Side-chain changes in a minibinder against Planococcaceae thioredoxin

Target, thioredoxin from Planococcaceae: MMTEQQYFENGISLESYMAQMESNQQKSYSIYEKFELPKDPEFLALLKDKKPHVLVITEDWSGDAMMNNAILRKIADAADLEVHCISRDDNLELMDRYLTNGERLIPKYIVLSEAGEVLGEWGPRAPKVQEFVDKKKSVLPEKEDPQYKLHMKTVTGEILDGFVYNDDFWHVVYEEFRQVFQTALTSSK

Starting binder, 92 residues: MAGKLKKIVRRLMRAVRRIIRRQGENAEALRDLLELLQAFAFDLTDKELELNLDDIFEAAEEFIEENRESVSPESLEELAEEVERGREEARQ

Folding the sequences together gives this model.
Amino acid sequence: MMTEQQYFENGISLESYMAQMESNQQKSYSIYEKFELPKDPEFLALLKDKKPHVLVITEDWSGDAMMNNAILRKIADAADLEVHCISRDDNLELMDRYLTNGERLIPKYIVLSEAGEVLGEWGPRAPKVQEFVDKKKSVLPEKEDPQYKLHMKTVTGEILDGFVYNDDFWHVVYEEFRQVFQTALTSSK
Amino acid sequence: MAGKLKKIVRRLMRAVRRIIRRQGENAEALRDLLELLQAFAFDLTDKELELNLDDIFEAAEEFIEENRESVSPESLEELAEEVERGREEARQ
């Protein structure tokens, strides 16, 4: 059984991952380029002092990954963090160690110490983003409805537009990352 | 099983992307299909995947019927072959 650090070593950098995306690439770059990192010098100093790295289980078809990864890349740029990505579909043994309510949900972020020990995890979605998604999905008709496919396409498009254009969600995601890093890096000695 | 079904869907989406690259700027209907496939793949649990798999294949099959005059016969045949392959693998 491979360790999380070994999966990290087999992954590709987040920069390379984003450059290779086949779905959602332009949307992810749009968020990455527009998101302005909140000023928090204590948080950045913590990251630079502890030197964690991050393993991401991700796929480019995931709207959550498209948004969350862009936010994480801004943090990584500022703090010189190493972030490596692996495919969920090619790494199901690891994915099954990081289930969300029993399901293989992505993206999943695994915070590793400088020495490669697991310090924490987060994902796939911030609670406030989940509330938005639940509300949008609440208008879907029954699956047997002849227009179900059209409504699915419309609802998904509206959710993705929210992720791409609503910078409140970007800041919510940033705060989730900030909290998981702070908890992972300041918990017990 | 769910990892297998996700790979089938990913392969179908990859085939559609390949055809889009060949069609160039006249690939608008194919991009609509890709968006629909992505909508069906969005946040799938094992249970949701099983419930949506036939709809995913049906969407591709309906696209083929509706676009016989706007997409090359070779591209439609390639897509039809990938759908059939996916259906066969899903039954295993």

Binder helix 1 lies along a largely acidic part of the target that includes E22, E59 and D89. Helix 2 meets the target helix carrying Y148, T156 and I159, and helix 3 reaches target loop residue K143. All structures and effects here come from comparing computed predictions of the interface, not from measurement.

Each variant is made from the parent, the best design so far, and its changes carry forward only if it becomes the new parent. Target residues are marked as such; all others are the binder's.

1. Problem: R14 grazes target E22, A39 rests on target T156, and F42 lies against target G63, T156 and I159. What does R14K/A39R/F42I do? Solution: The variant ranks far worse, and the model cannot place it reliably. Arginine may crowd the space that alanine fits, and isoleucine may not replace the ring's packing, but the effects cannot be separated.

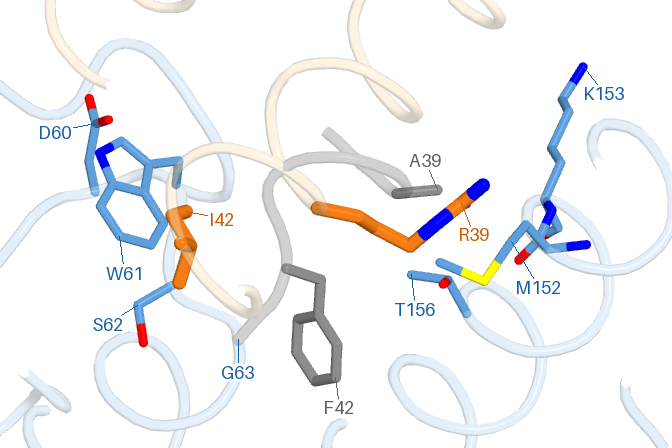
F42I and A39R are overlaid on the parent's pose near target W61, G63 and T156, with old side chains gray, new ones orange and target residues blue. Only one of the repeated predictions is pictured each time, with dashes for its possible hydrogen bonds; the discussion ignores those that don't recur across predictions.

2. Problem: D55, in helix 3, forms a salt bridge with target K143. How does D55Y fare? Solution: Predicted affinity decreases, and no dependable pose emerges. A bulky, uncharged ring probably suits this spot beside a lysine less well than a small polar group does.

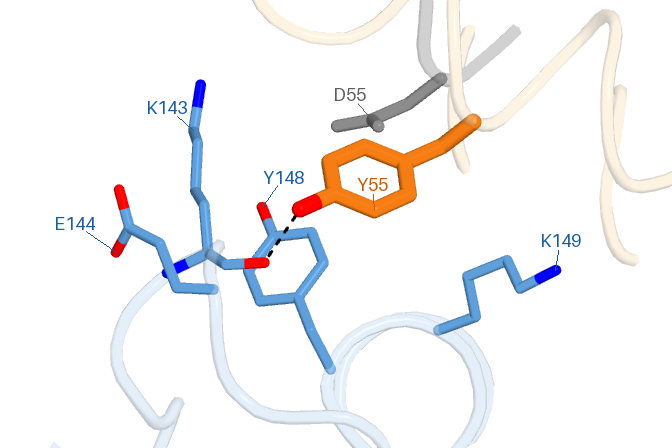
D55Y is shown with target K143, Y148 and K149.

3. Problem: A39 sits against target T156, while N52 only brushes target K143 and Y148. What follows from A39W/N52I? Solution: By the model, this variant is far less likely to bind, and its placement is uncertain. Tryptophan may be too large for position 39, though losing the polar amide at 52 could also matter.

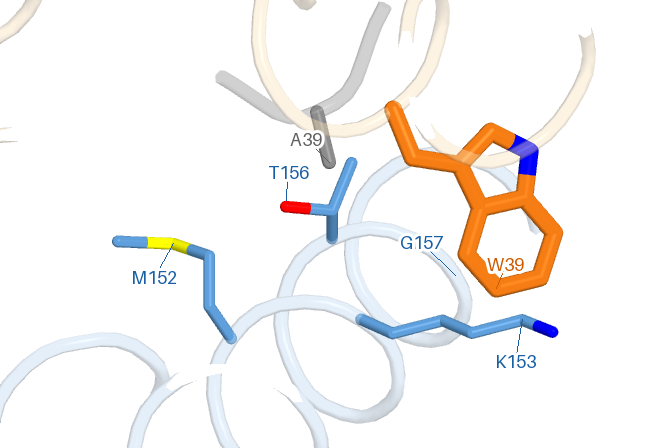
A39W appears beside target M152, K153 and T156.

4. Problem: A2 skims target R104, R10 pairs with target E59, and loop residue T45 leans on target E103. What is the effect of A2W/R10H/T45Y? Solution: The predicted effect is negative, with no trustworthy pose to inspect. Histidine, shorter and mostly neutral, probably cannot maintain the salt bridge, and the other two new rings may add to the cost.

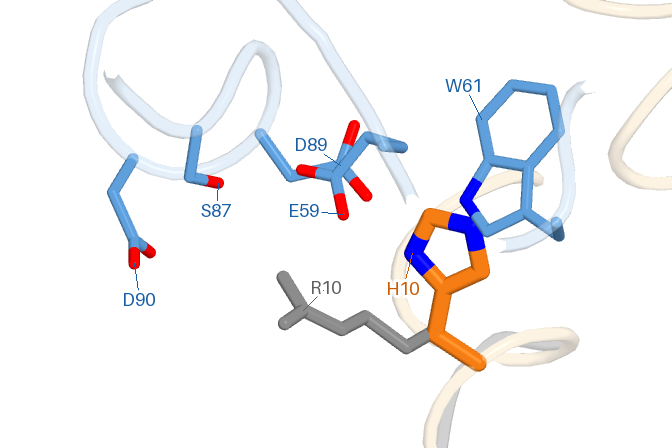
R10H is laid onto the parent's pose near target E59, W61 and D89.

5. Problem: Q38 lightly touches target S23 and N24, as N52 does target K143 and Y148. Where does Q38I/N52Y rank? Solution: It comes out far behind in the prediction, without a settled binding position. Both changes replace an amide with a more hydrophobic group, so at least one site may need a compact polar side chain.

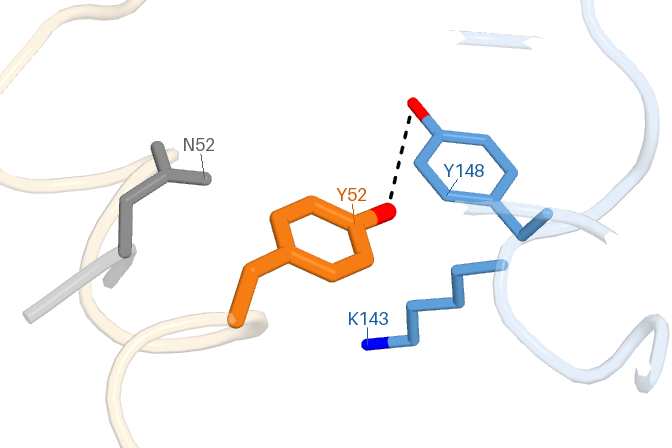
N52Y is drawn with target K143 and Y148.

6. Problem: K6, in helix 1, lies against target R88, another positive residue. What does K6R do? Solution: Predicted affinity increases, and this variant becomes the parent. R6 stays beside target R88 and also reaches target W61. Elsewhere, R14 gains a salt bridge to target E22, and D43 a backbone hydrogen bond to target K137. Added packing against the tryptophan ring plausibly helps seat the helix.

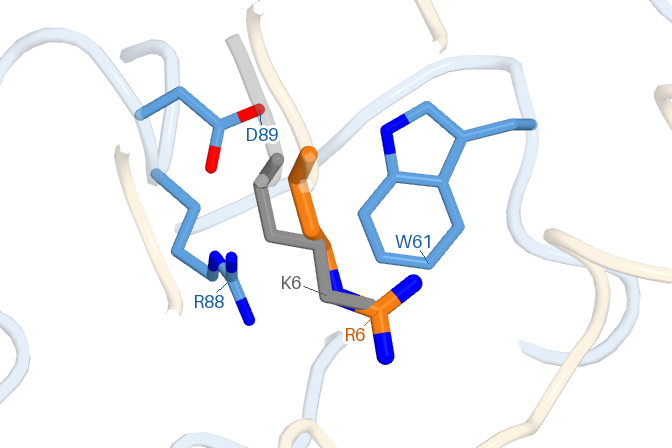
K6R is shown among target W61, R88 and D89.

7. Problem: In this parent, R14 makes a salt bridge with target E22, and D46 makes one with target R88. How does R14M/D46K compare? Solution: It ranks far worse and cannot be positioned with confidence. Both charge pairs are presumably lost, and lysine at 46 would face a positive target residue that repels it.

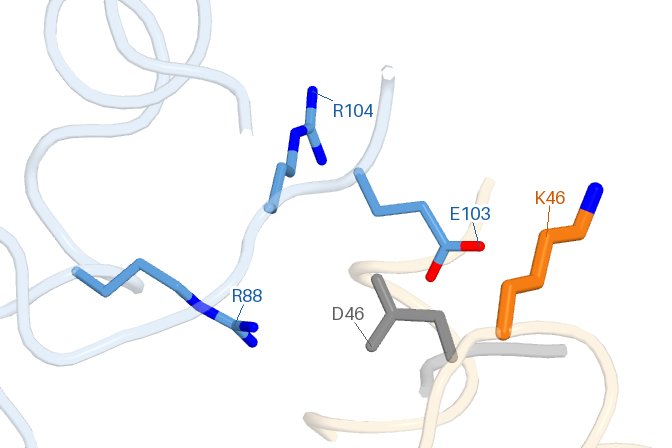
D46K appears with target R88, E103 and R104.

8. Problem: D46 pairs with target R88, and D55 with target K143 and K149. What happens with D46N/D55N? Solution: The model finds binding less likely. N46 only grazes target R88 and R104, N55 keeps just its packing on target K149, and D43 loses its bonds to target K137. Since the shapes hardly change, helix 3 probably needs negative charge in at least one of these positions.

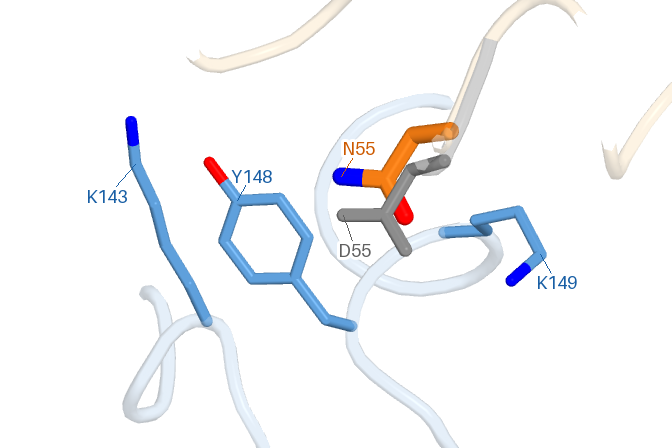
D55N is pictured beside target K143, Y148 and K149.

9. Problem: G3 has only glancing contact with target R88, L92 and R104, and K47 has no steady partner. What does G3N/K47M bring? Solution: The variant comes out behind in the prediction. N3 hydrogen-bonds to the backbone of target D89 and rests on target D89 and L92, while M47 finds no lasting contact. D43 loses its backbone bond to target K137, and A59 its contact with target K149. These distant losses may outweigh the local gain.

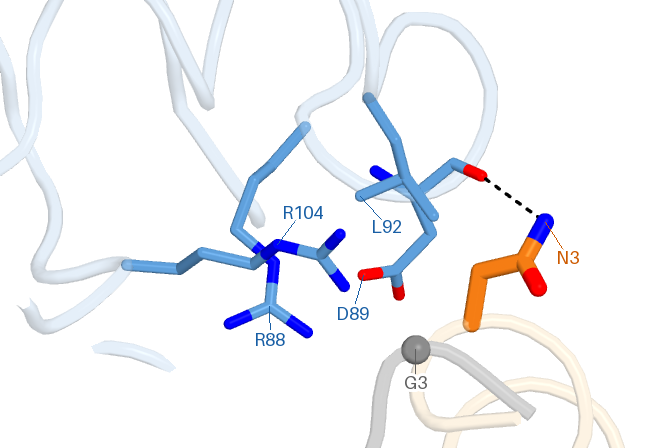
G3N is shown near target R88, D89 and L92.

10. Problem: F40, in helix 2, nestles against target Y148, K149 and M152. How does F40Y rank? Solution: It is about level with the parent, which stays. Y40 keeps target Y148 and K149 but not M152. R14 gains packing on target E22, while E58 loses a salt bridge to target K149. Either aromatic ring seems to serve here.

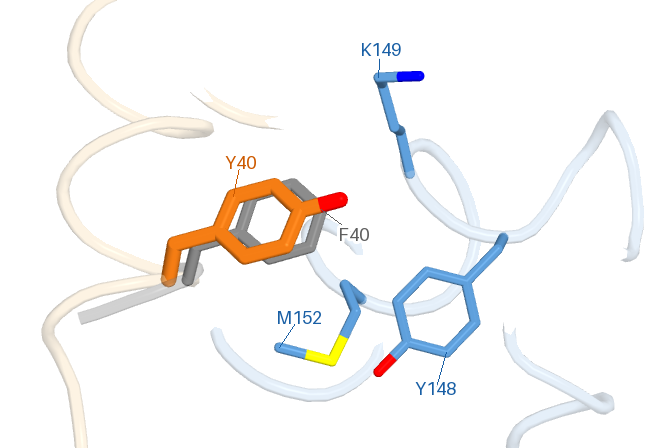
F40Y is drawn against target Y148, K149 and M152.

11. Problem: R6 touches target W61 and R88. D43 forms salt bridges with target R125 and K137 but sits near the acidic target D64. What is the result of R6E/D43L? Solution: Predicted affinity decreases. E6 pairs with target R88, and L43 meets target M152 and V155, but the bridges from K7 to target D90 and from R14 to target E22 disappear. Reversing the charge at 6 may unsettle helix 1, although neither change is tested alone.

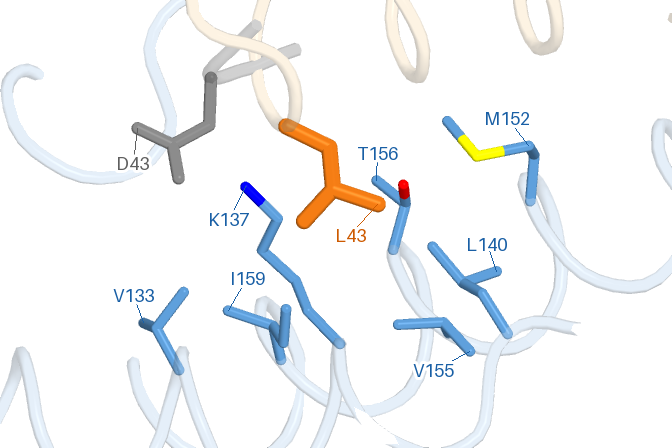
D43L appears among target K137, M152, V155 and T156.

12. Problem: F40 lies on target Y148, K149 and M152, D43 pairs with target R125 and K137, and T45 contacts target E103. How does F40Y/D43V/T45E fare? Solution: The predicted effect is strongly negative, and the pose is unresolved. F40Y alone is neutral, so suspicion falls on the others. Glutamate at 45 may repel target E103, and valine, branched close to the backbone, may fit the end of helix 2 poorly.

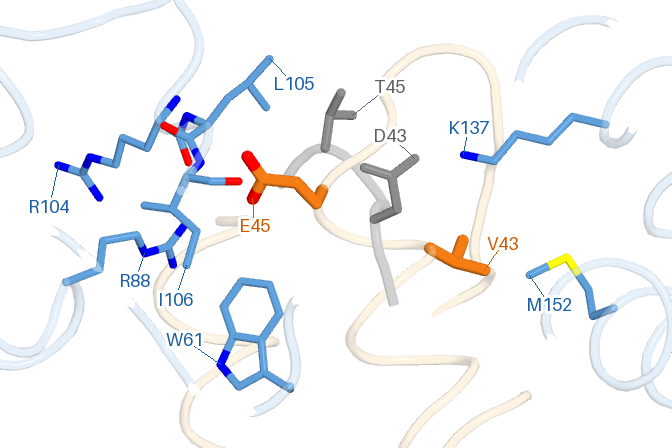
D43V and T45E are overlaid on the parent's pose near target R104, K137 and M152.

13. Problem: R10 and R14 pair with target E59 and E22 respectively, and F42 fits against target G63, T156, I159 and L160. What does R10I/R14K/F42Y do? Solution: This variant ranks far worse. K14 keeps its salt bridge, but I10 trades its own for contact with target W61. Y42 shifts to target S23 and W61, hydrogen-bonding to the serine, and D43 loses its backbone bond to target K137. The missing charge at 10 and the ring's departure from its hydrophobic seat are both plausible causes.

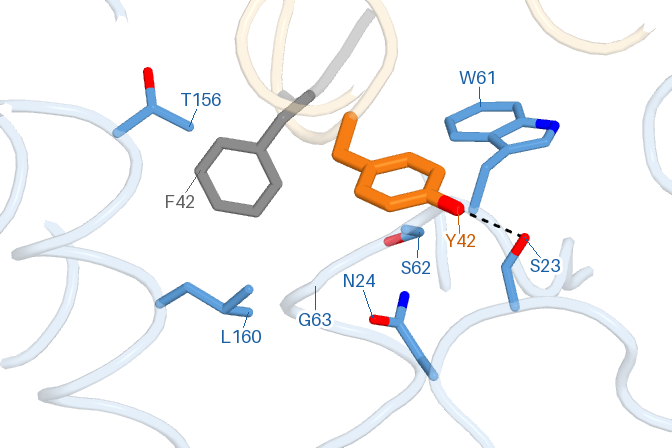
F42Y is shown with target S23, W61, G63 and L160.

14. Problem: R6 rests on target W61 and R88, R10 pairs with target E59, and D43 bridges target R125 and K137 close to target D64. Where does R6K/R10K/D43L land? Solution: It comes out far ahead in the prediction and becomes the parent. K6 still touches target W61, and K10 keeps the salt bridge. L43 retains the backbone bond to target K137 and packs against target M152, V155 and T156. A39 also gains target M152, and D46 a bridge to target R104. Leucine probably suits this hydrophobic patch and relieves repulsion between acids. The same change is in variant 11, however, so any benefit appears to depend on its companions in helix 1.

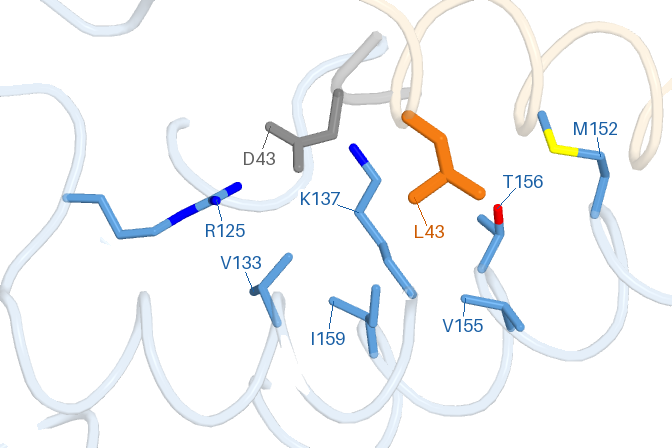
D43L is drawn with target R125, K137, M152, V155 and T156.

15. Problem: D32 brushes target K153, A41 sits on target W61, and D55 pairs with target K143. What comes of D32M/A41G/D55N? Solution: Predicted affinity is essentially unchanged, so the parent stays. M32 remains peripheral, and G41 hardly reaches target W61. N55 hydrogen-bonds to target K149 and the backbone of target K143, while N52 gains packing on target Y148. These contacts may make up for the lost salt bridge.

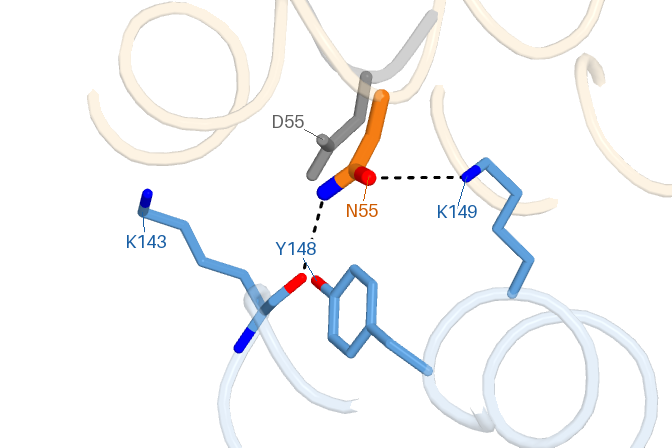
D55N appears near target K143, Y148 and K149.

16. Problem: K6 and A41 both touch target W61, while N52 leans on target K143 and hydrogen-bonds to target Y148. How does K6R/A41K/N52W compare? Solution: Binding is far less likely, by the model. R6 and K41 still meet target W61, and W52 lies on target K143 and Y148 without the hydrogen bond. Other contacts come and go, with the bridge from D46 to target R104 among the losses. Since K6R alone helps an earlier parent, bulk at 41 or 52 is the likelier cause, though the contacts do not explain so large a drop.

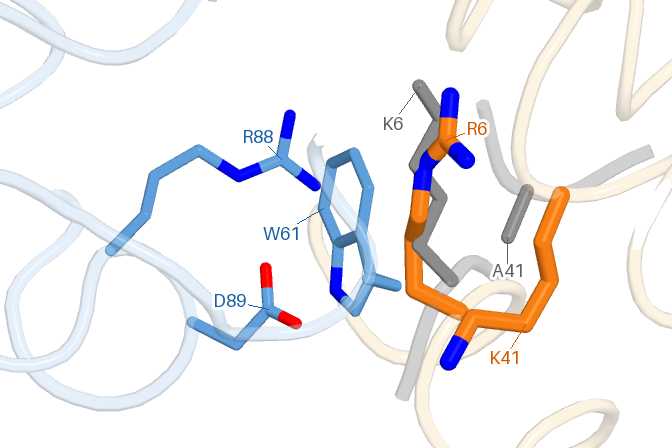
K6R and A41K are shown with target W61, R88 and D89.

17. Problem: A2, at the start of helix 1, just reaches target R104. What does A2S do? Solution: The predicted effect is neutral, and the change is not kept. S2 makes the same faint contact, probably too far out for a hydroxyl to matter.

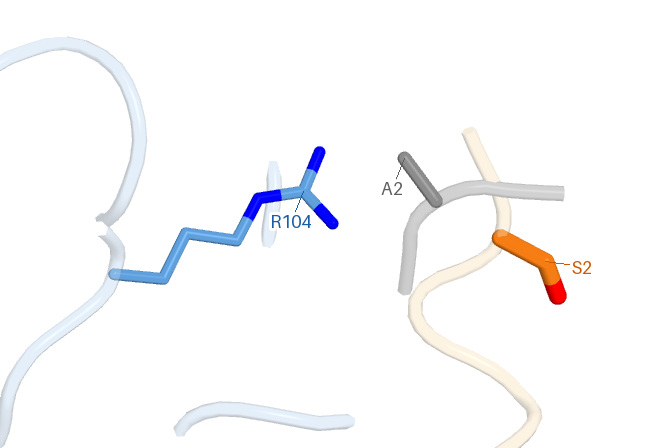
A2S is pictured beside target R104.

18. Problem: R17 lies on target E22 and hydrogen-bonds to its backbone and to target S23. F40 rests on target Y148 and M152. How does R17H/F40Y fare? Solution: It ranks better and becomes the parent. H17 keeps all but the backbone bond, and Y40 keeps both partners. K10 gains a salt bridge to target D60, R21 one to target E22, and Q38 a hydrogen bond to target N24, while F42 loses target L160 and N52 its bond to target Y148. The shorter histidine may let its neighbors settle closer, but F40Y is tested alone only in an earlier parent, so the credit is uncertain.

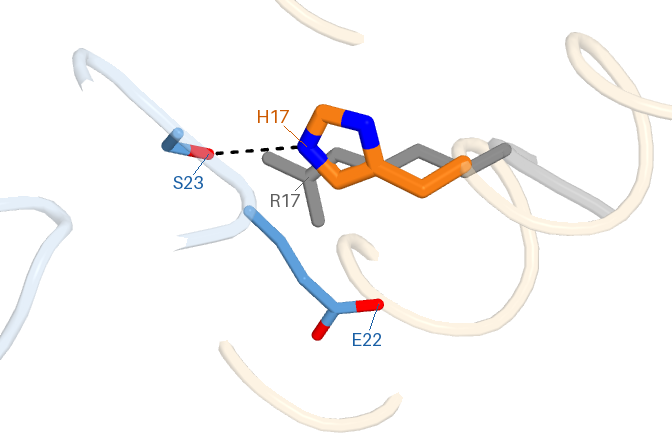
R17H is drawn with target E22 and S23.

The best design overall is variant 18, which carries R10K/R17H/F40Y/D43L relative to the start. It ranks far better than the starting binder, and its interface is predicted with confidence.

Final binder: MAGKLKKIVKRLMRAVHRIIRRQGENAEALRDLLELLQAYAFLLTDKELELNLDDIFEAAEEFIEENRESVSPESLEELAEEVERGREEARQ

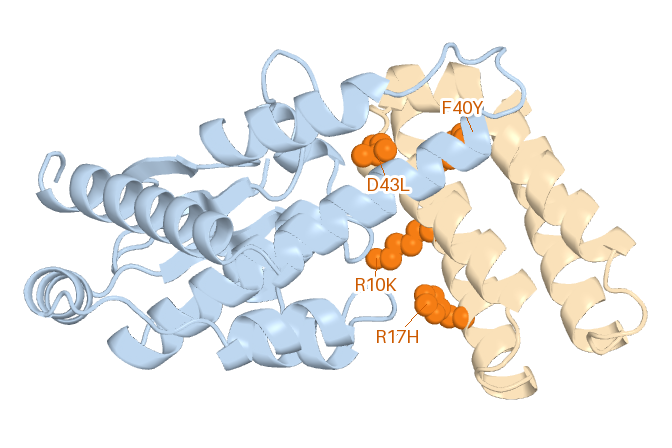
The whole final complex shows the target in pale blue and the binder in pale orange, with side chains that differ from the start as orange spheres.

Against this target, the predictions favor a hydrophobic center flanked by complementary charges. On helix 1, they favor positive side chains: K7 faces target D90, K10 faces target E59 and D60, and R14 and R21 face target E22. Lysine or arginine at 6 can reach target W61, which M13 and A41 also cover, and histidine fits at 17 beside target S23.

Helix 2 supplies the center. The favored pattern is a small alanine at 39, phenylalanine or tyrosine at 40 against target Y148, phenylalanine at 42 against target G63 and I159, and leucine at 43 against target M152, V155 and T156. On helix 3, the predictions favor an acid at 46 for target R88 and R104, and compact polar residues at 52 and 55 near target K143.

They disfavor tyrosine at 55. Judging only from combined changes, they also disfavor bulky residues at 39, 41, 45 and 52, replacing F42, putting an acid at 6, and removing the charge at 10 or 46.